# Mutations at an antibody interface with a Gemella DUF302 protein

Target, a DUF302 domain-containing protein from Gemella (residues unprefixed): MEKYLINDEFVNVKSRIEEYLEKNNIHQFLNINQGEYAKNVDLELEDIQYVIFGNPKVGTLLMQDDLYLSFNLPLKLLLIKREDKTEVLYEKPTSWLKEDHSDRIKEILPKMDNLYLDIIKHLEA

Starting antibody Fv (heavy chain H:, light chain L:, each numbered sequentially): VH: QVQLVESGGGLVQPGGSLRLSCAASGFTISDDGLSWVRQAPGKGLEWVSAITYYSDETYYADSVKGRFTISRDNSKNTLYLQMNSLRAEDTAVYYCARVLMNYIELWGMDVWGQGTLVTVSS VL: QSALTQPASVSGSPGQSITISCTGTSSDVGEYDDVSWYQQHPGKAPKLMIYGDDERPSGVSNRFSGSKSGNTASLTISGLQAGDEADYYCSSHNFLKDTTVFGTGTKVEIK

The two are predicted to dock like this:
Amino acid sequence: MEKYLINDEFVNVKSRIEEYLEKNNIHQFLNINQGEYAKNVDLELEDIQYVIFGNPKVGTLLMQDDLYLSFNLPLKLLLIKREDKTEVLYEKPTSWLKEDHSDRIKEILPKMDNLYLDIIKHLEA
Amino acid sequence: QVQLVESGGGLVQPGGSLRLSCAASGFTISDDGLSWVRQAPGKGLEWVSAITYYSDETYYADSVKGRFTISRDNSKNTLYLQMNSLRAEDTAVYYCARVLMNYIELWGMDVWGQGTLVTVSS
Amino acid sequence: QSALTQPASVSGSPGQSITISCTGTSSDVGEYDDVSWYQQHPGKAPKLMIYGDDERPSGVSNRFSGSKSGNTASLTISGLQAGDEADYYCSSHNFLKDTTVFGTGTKVEIK
């Protein structure tokens, strides 16, 4: 599990990720706001949010070759509010590799690692 | 407004070396993919090399692998192509181009320079 | 290195429509390979006319349209005008191989 502490507020980090995805034509499937769910049952929780994203064509190619990658896909970032900063967490897609995976999976997963690194670079800039 | 300008072309003997430059203005070179494309006199377009905006990964056509090196200098907003072990078949006008891409898709090359001529001859 | 196959030339009369084909293998021009088209007038740099198989950049006339079916991409120019006389190149990018190839080029003539 990769973890980065971004020196920017939770709302700003969330917005910057969404803008990055839009600019790069990467589909946003869903946002899951755990803090909002906690409020709905009258409990306190720090702001915690999944941003769930990807390219449906790419995900489909991966899952055609290994249906169990559907447990790991779509791609996601976890955001956690830390006072005036934001933790950003993700699982490295190449950590899903197996020796018997197709050449297609072995080619695509490193590119997804690079996507995450570029998002972090964007947030730290 | 957005512009690419190549320079550094010229006459060189077989086996020689030459470095091409591509100066960008109107955009930040580190934010976009970039490519070199060449065109021999009277012939069609041939892709040569590309560099990604993320992680600076580089790619080359088989015809130039091991002889050409693409790079960029973000402080000068300039793309380079180092060409070594030049051959007669490398004679061409060399264009640099901005690539519309994301981490996996490449849609096309939307901004092109005017080209610089490289002639490899005895 | 392989190139995508295009007809050497295509001609049409002013106001007519023409179609330029671009054919490769499934590894060059398939469902997952993005195709783009470029117009090049003599002595000039190429200009992007179509990207992502069928998208037009801002400032490109809607007389230009792209499509892809099987291993063949097509550029259609409707309402031919004298200014359309140029060389046209297709290009495909294979993201699994990280390679780009251009077509052999097509000269469009107005007769």

Every structure and binding outcome described here was computed, not measured.

## Contacts around N24 and K111

The first design combined H:Y53F and L:Y32R. H:Y53 had hydrogen-bonded to N24 and rested against D118, while L:Y32 touched L61. When these mutations were made, predicted binding fell sharply. No reliable complex was obtained, so the lost hydroxyl and the replacement of a ring by a charge both remained possible causes. The starting Fv stayed the current lead.

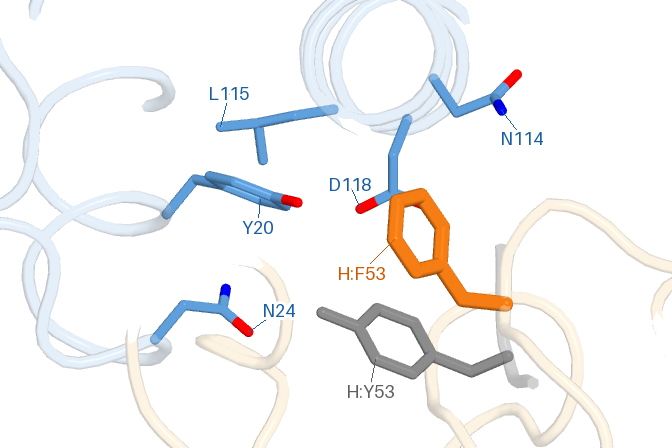
H:Y53F near Y20, N24, N114, L115 and D118, with the old side chain gray, the new one orange and target residues blue. Dashes in these pictures mark polar contacts in a single prediction; only those that persist from model to model count as bonds in the text.

H:I104T and H:W107T replaced an isoleucine touching V58 and K111 and a tryptophan lying against N25. Relative to the current lead, modelled binding deteriorated greatly. The Fv could not be placed with confidence, perhaps because two small, polar threonines offered too little nonpolar surface.

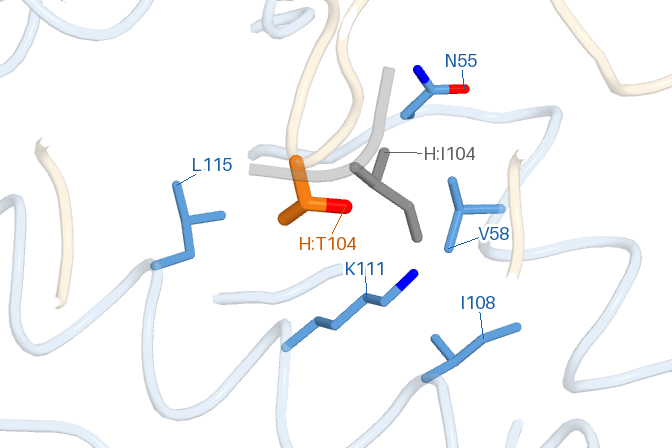
H:I104T among N55, V58, I108, K111 and L115.

H:N102T altered an asparagine hydrogen-bonded to the N24 backbone, and the accompanying L:L96Y altered a leucine touching R104 and I108. The predicted consequence was much worse binding. The new contacts were uncertain, but threonine may have missed the hydrogen bond, or tyrosine may have been too bulky.

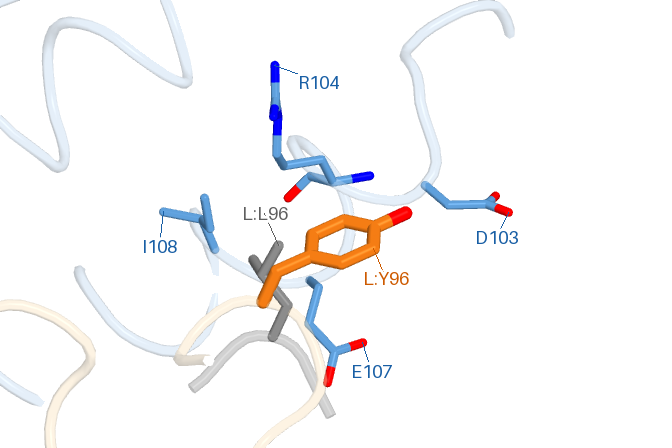
L:L96Y beside D103, R104, E107 and I108.

H:Y53R, at the N24 and D118 contact, was paired with L:D98H, which replaced an aspartate salt-bridged to K111 but close to the like charge of E107. With both in place, the Fv was expected to bind far more weakly. No dependable pose emerged to explain why.

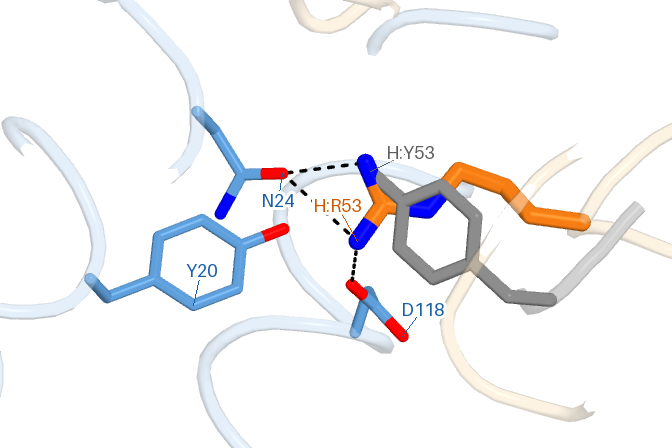
H:Y53R with Y20, N24 and D118.

## CDR-H3 and neighboring loops

The next design carried H:Y103F and L:L96I. The tyrosine had contacted I26, K111, M112 and L115, and the leucine R104 and I108. Once these mutations were made, predicted binding rose greatly, and the design became the current lead.

H:F103 lay against I26, N55, V58, L75, M112 and L115, its backbone hydrogen-bonded to that of N24, while L:I96 touched R104 and E107. Elsewhere, K23 gained a backbone hydrogen bond with H:D31 and a salt bridge with H:D32, although H:N102 lost its bond to N24. The largely hydrophobic pocket probably suited a ring without a hydroxyl, which is costly to bury, but neither mutation was tested alone.

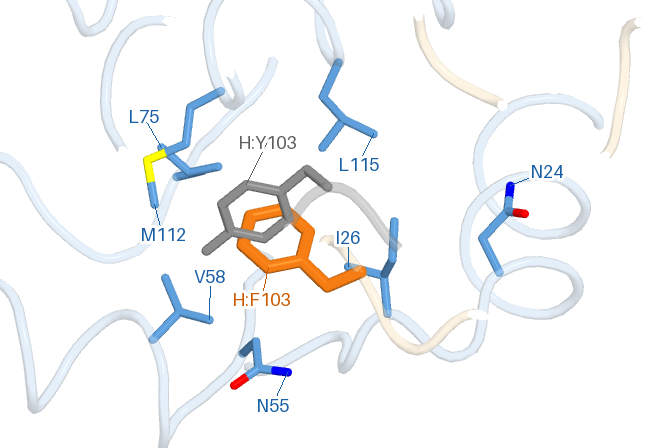
H:Y103F, with the two designs superimposed, among N24, I26, N55, V58, L75, M112 and L115.

H:D31T and H:E105D followed. H:D31 had made the backbone hydrogen bond with K23, and H:E105 had hydrogen-bonded to N55 and lain against K57 in a salt bridge. Compared with the current lead, computed binding was essentially unchanged, and the pair was not kept. H:T31 retained the K23 bond and touched H122, whereas the shorter H:D105 kept only the salt bridge. Preserving those two polar links may have been sufficient.

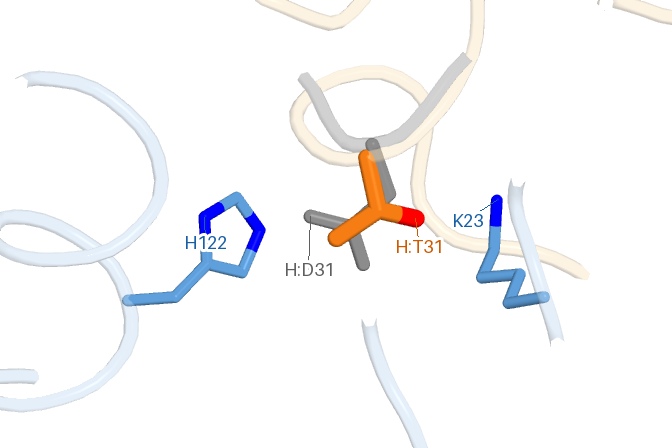
H:D31T beside K23 and H122.

## CDR-L3 at E107 and K111

L:D98N changed the aspartate near E107 and K111, together with L:T100V at a position without persistent target contact. The computed effect was better binding, and this design became the current lead.

L:N98 hydrogen-bonded to both E107 and K111, while L:V100 still made no lasting contact. H:Y59 gained a hydrogen bond to K111, H:I104 reached I108 and H:Y53 reached Y20. Hydrogen bonds from H:E105 to N55 and from L:F95 to K111 were lost. The neutral amide plausibly relieved repulsion from E107 while still engaging K111, though an indirect contribution from L:T100V could not be excluded.

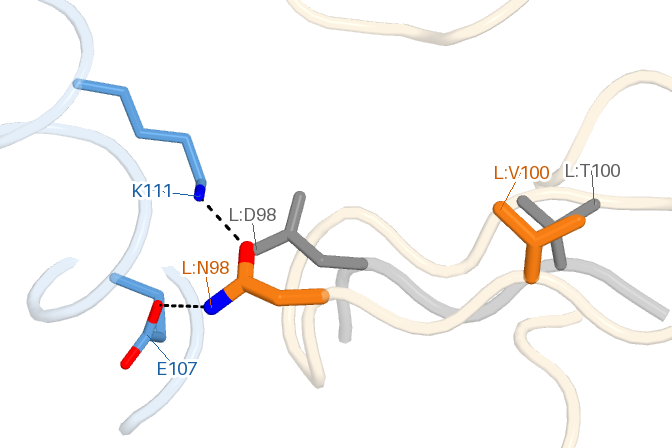
L:D98N and L:T100V, shown with E107 and K111.

L:N98H then replaced that amide, while H:E57L replaced a glutamate hydrogen-bonded to N114. With this pair present, the Fv was predicted to bind much worse. L:H98 kept both hydrogen bonds and pressed against K111, but H:L57 only touched N114. The H:Y59 bond to K111 and the H:I104 contact with I108 disappeared. Leucine's inability to form a side-chain hydrogen bond, or the larger histidine disturbing its neighbors, could have been responsible.

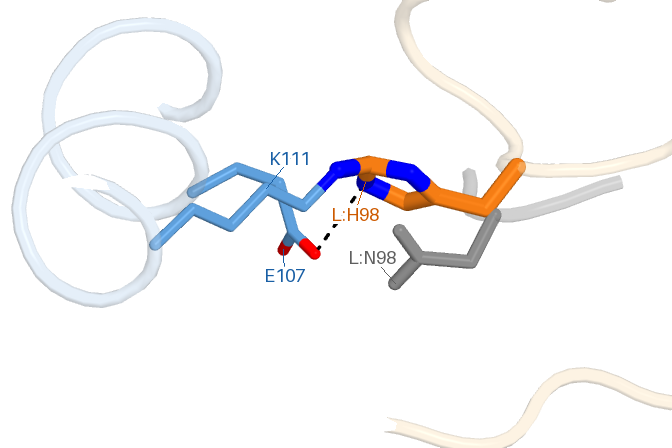
L:N98H with E107 and K111.

L:N98L changed the same amide, this time alongside H:W107Y at the N25 contact. When both were introduced, modelled binding dropped steeply, and no trustworthy pose remained. Leucine may have been poorly suited to two charged neighbors, and the smaller ring may have covered N25 less well.

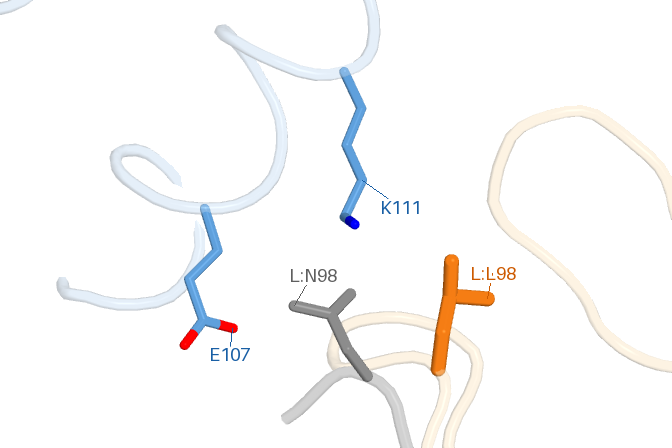
L:N98L with E107 and K111.

## CDR-H2 beside L115

H:Y53F and H:Y54K altered adjacent tyrosines, the first now touching Y20, N24 and L115, and the second K111, N114, L115 and D118. Against the current lead, predicted binding deteriorated severely. The binding geometry was unresolved, but lysine may have sacrificed ring packing while bringing a like charge near K111.

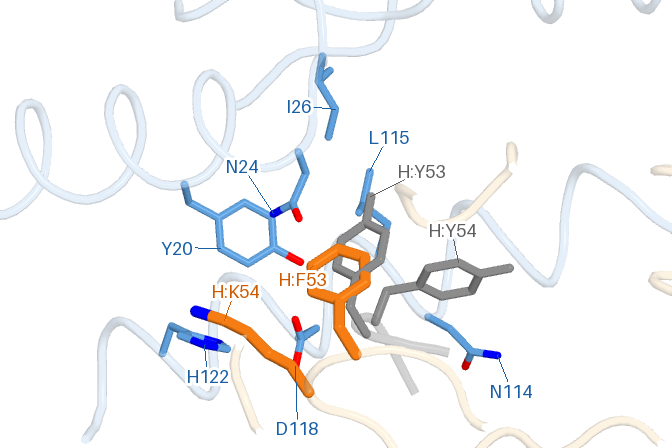
H:Y53F and H:Y54K, overlaid on the earlier pose, with Y20, N24, I26, N114, L115, D118 and H122.

H:Y53R was next combined with H:F103H, changing both the ring beside Y20, N24 and L115 and the ring in the pocket lined by I26 and M112. The modelled consequence was far weaker binding, with no credible placement of the Fv. A polar histidine was probably a poor match for that pocket, although the arginine may also have contributed.

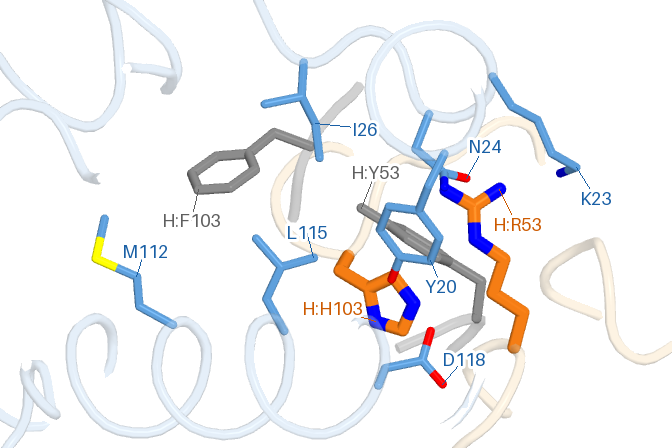
H:F103H and H:Y53R, overlaid on the earlier pose, with Y20, K23, N24, I26, M112, L115 and D118.

Another design paired H:Y53R with L:Y32S, replacing a light-chain tyrosine that touched K57 and L61 and made a backbone hydrogen bond with K57. With these in place, the Fv was expected to bind much less well. H:R53 hydrogen-bonded to N24 and salt-bridged to D118 but did not touch Y20 or L115. L:S32 kept the backbone bond and the L61 contact but lost the packing against K57. Contacts from H:D31 to K23, and from H:Y54 and H:Y59 to K111, also vanished. The new salt bridge apparently could not offset these losses.

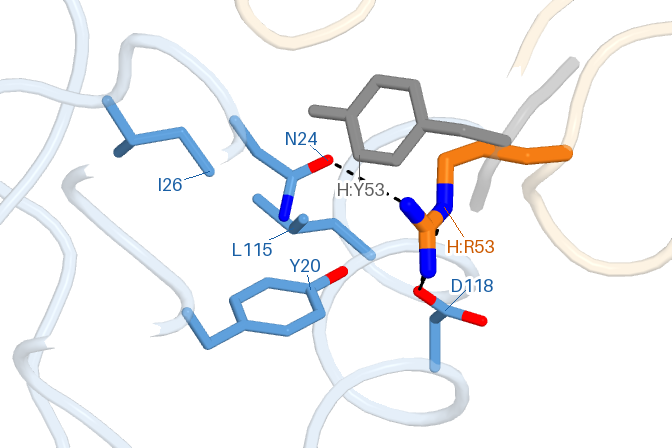
H:Y53R among Y20, N24, I26, L115 and D118.

## The light-chain loops and H:Y53

L:F95Q and L:I96R replaced a phenylalanine contacting V58, L61 and I108 and an isoleucine contacting R104, E107 and I108. When they were made, predicted binding fell greatly. No new contacts could be assigned reliably. Glutamine probably covered the hydrophobic patch poorly, and arginine may have been repelled by R104.

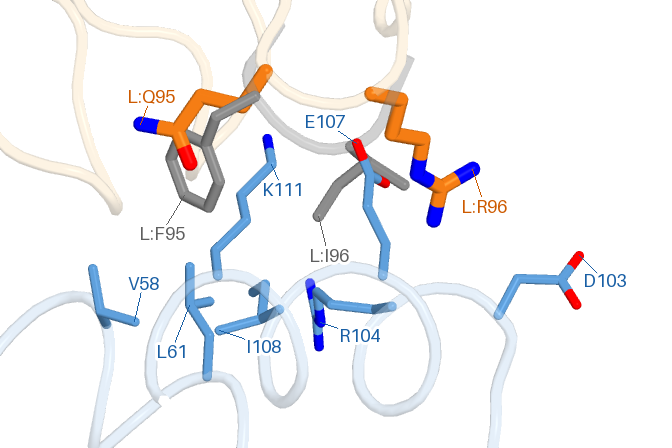
L:F95Q and L:I96R with V58, L61, D103, R104, E107, I108 and K111.

L:G30E and L:E31D changed two CDR-L1 residues that had no stable target contact. Relative to the current lead, computed binding improved, and both were carried forward. Neither new residue engaged the target steadily, though L:F95 gained a contact with K57. The contacts did not clearly explain the gain, which may have reflected loop shape or longer-range electrostatics.

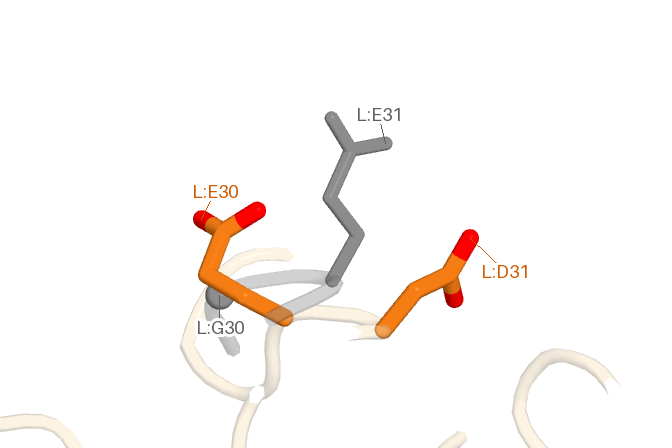
L:G30E and L:E31D, with no target residue close enough to draw.

H:Y53H replaced the tyrosine then touching N24 and L115, while L:I96L restored leucine at the contact with R104, E107 and I108. The predicted result was worse binding, and the pair was not kept. H:H53 hydrogen-bonded to Y20 and N24 but lacked the L115 contact, and L:L96 did not touch E107. H:D31, H:N102 and H:I104 lost contacts with K23, N55 and V58, respectively. Once more, new polar bonds seemed not to compensate for lost packing and disturbed neighbors.

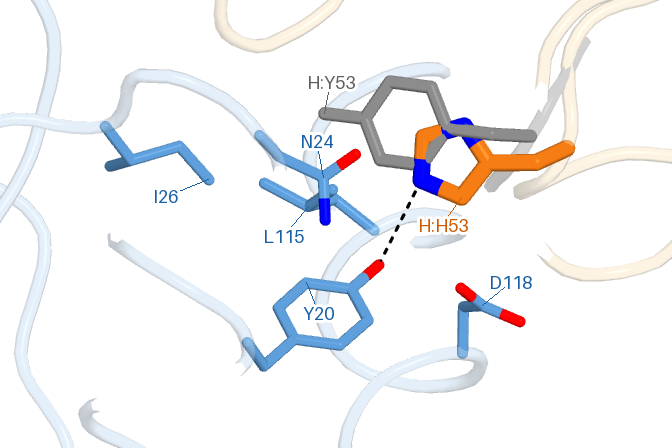
H:Y53H among Y20, N24, I26, L115 and D118.

## The interface as a whole

The best design carried H:Y103F, L:G30E, L:E31D, L:L96I, L:D98N and L:T100V. Its interface was modelled with confidence, and it was predicted to bind far better than the starting Fv.

Final sequence: VH: QVQLVESGGGLVQPGGSLRLSCAASGFTISDDGLSWVRQAPGKGLEWVSAITYYSDETYYADSVKGRFTISRDNSKNTLYLQMNSLRAEDTAVYYCARVLMNFIELWGMDVWGQGTLVTVSS VL: QSALTQPASVSGSPGQSITISCTGTSSDVEDYDDVSWYQQHPGKAPKLMIYGDDERPSGVSNRFSGSKSGNTASLTISGLQAGDEADYYCSSHNFIKNTVVFGTGTKVEIK

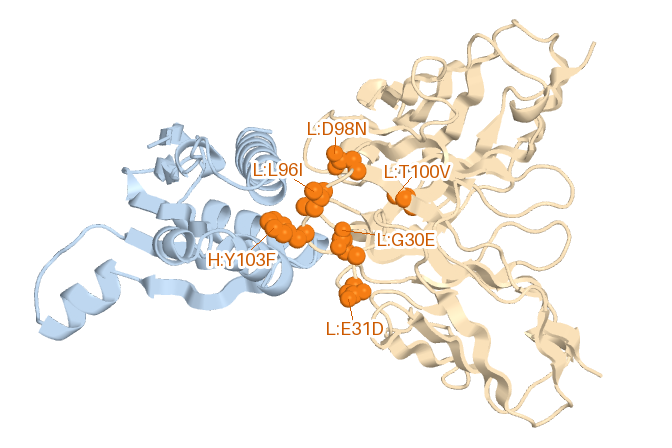
The whole final complex, with the target pale blue, the binder pale orange and side chains that differ from the start as orange spheres.

The predictions favored a hydrophobic center: H:F103 against I26, V58, M112 and L115, supported by H:I104, L:F95 and L:I96. Around it, they favored retaining the aromatic residues H:Y53, H:Y54, H:W107 and L:Y32. Among polar contacts, the preferred design placed neutral L:N98 between E107 and K111, with acidic H:D32 facing K23 and acidic H:E105 and L:D34 facing K57.

The predictions disfavored exchanging the packing residues for smaller polar or charged side chains, even where new hydrogen bonds or a salt bridge formed. Every design that replaced H:Y53, or put histidine or leucine at L:98, also had weaker predicted binding. Because all mutations came in pairs, these preferences at individual positions remained inferences.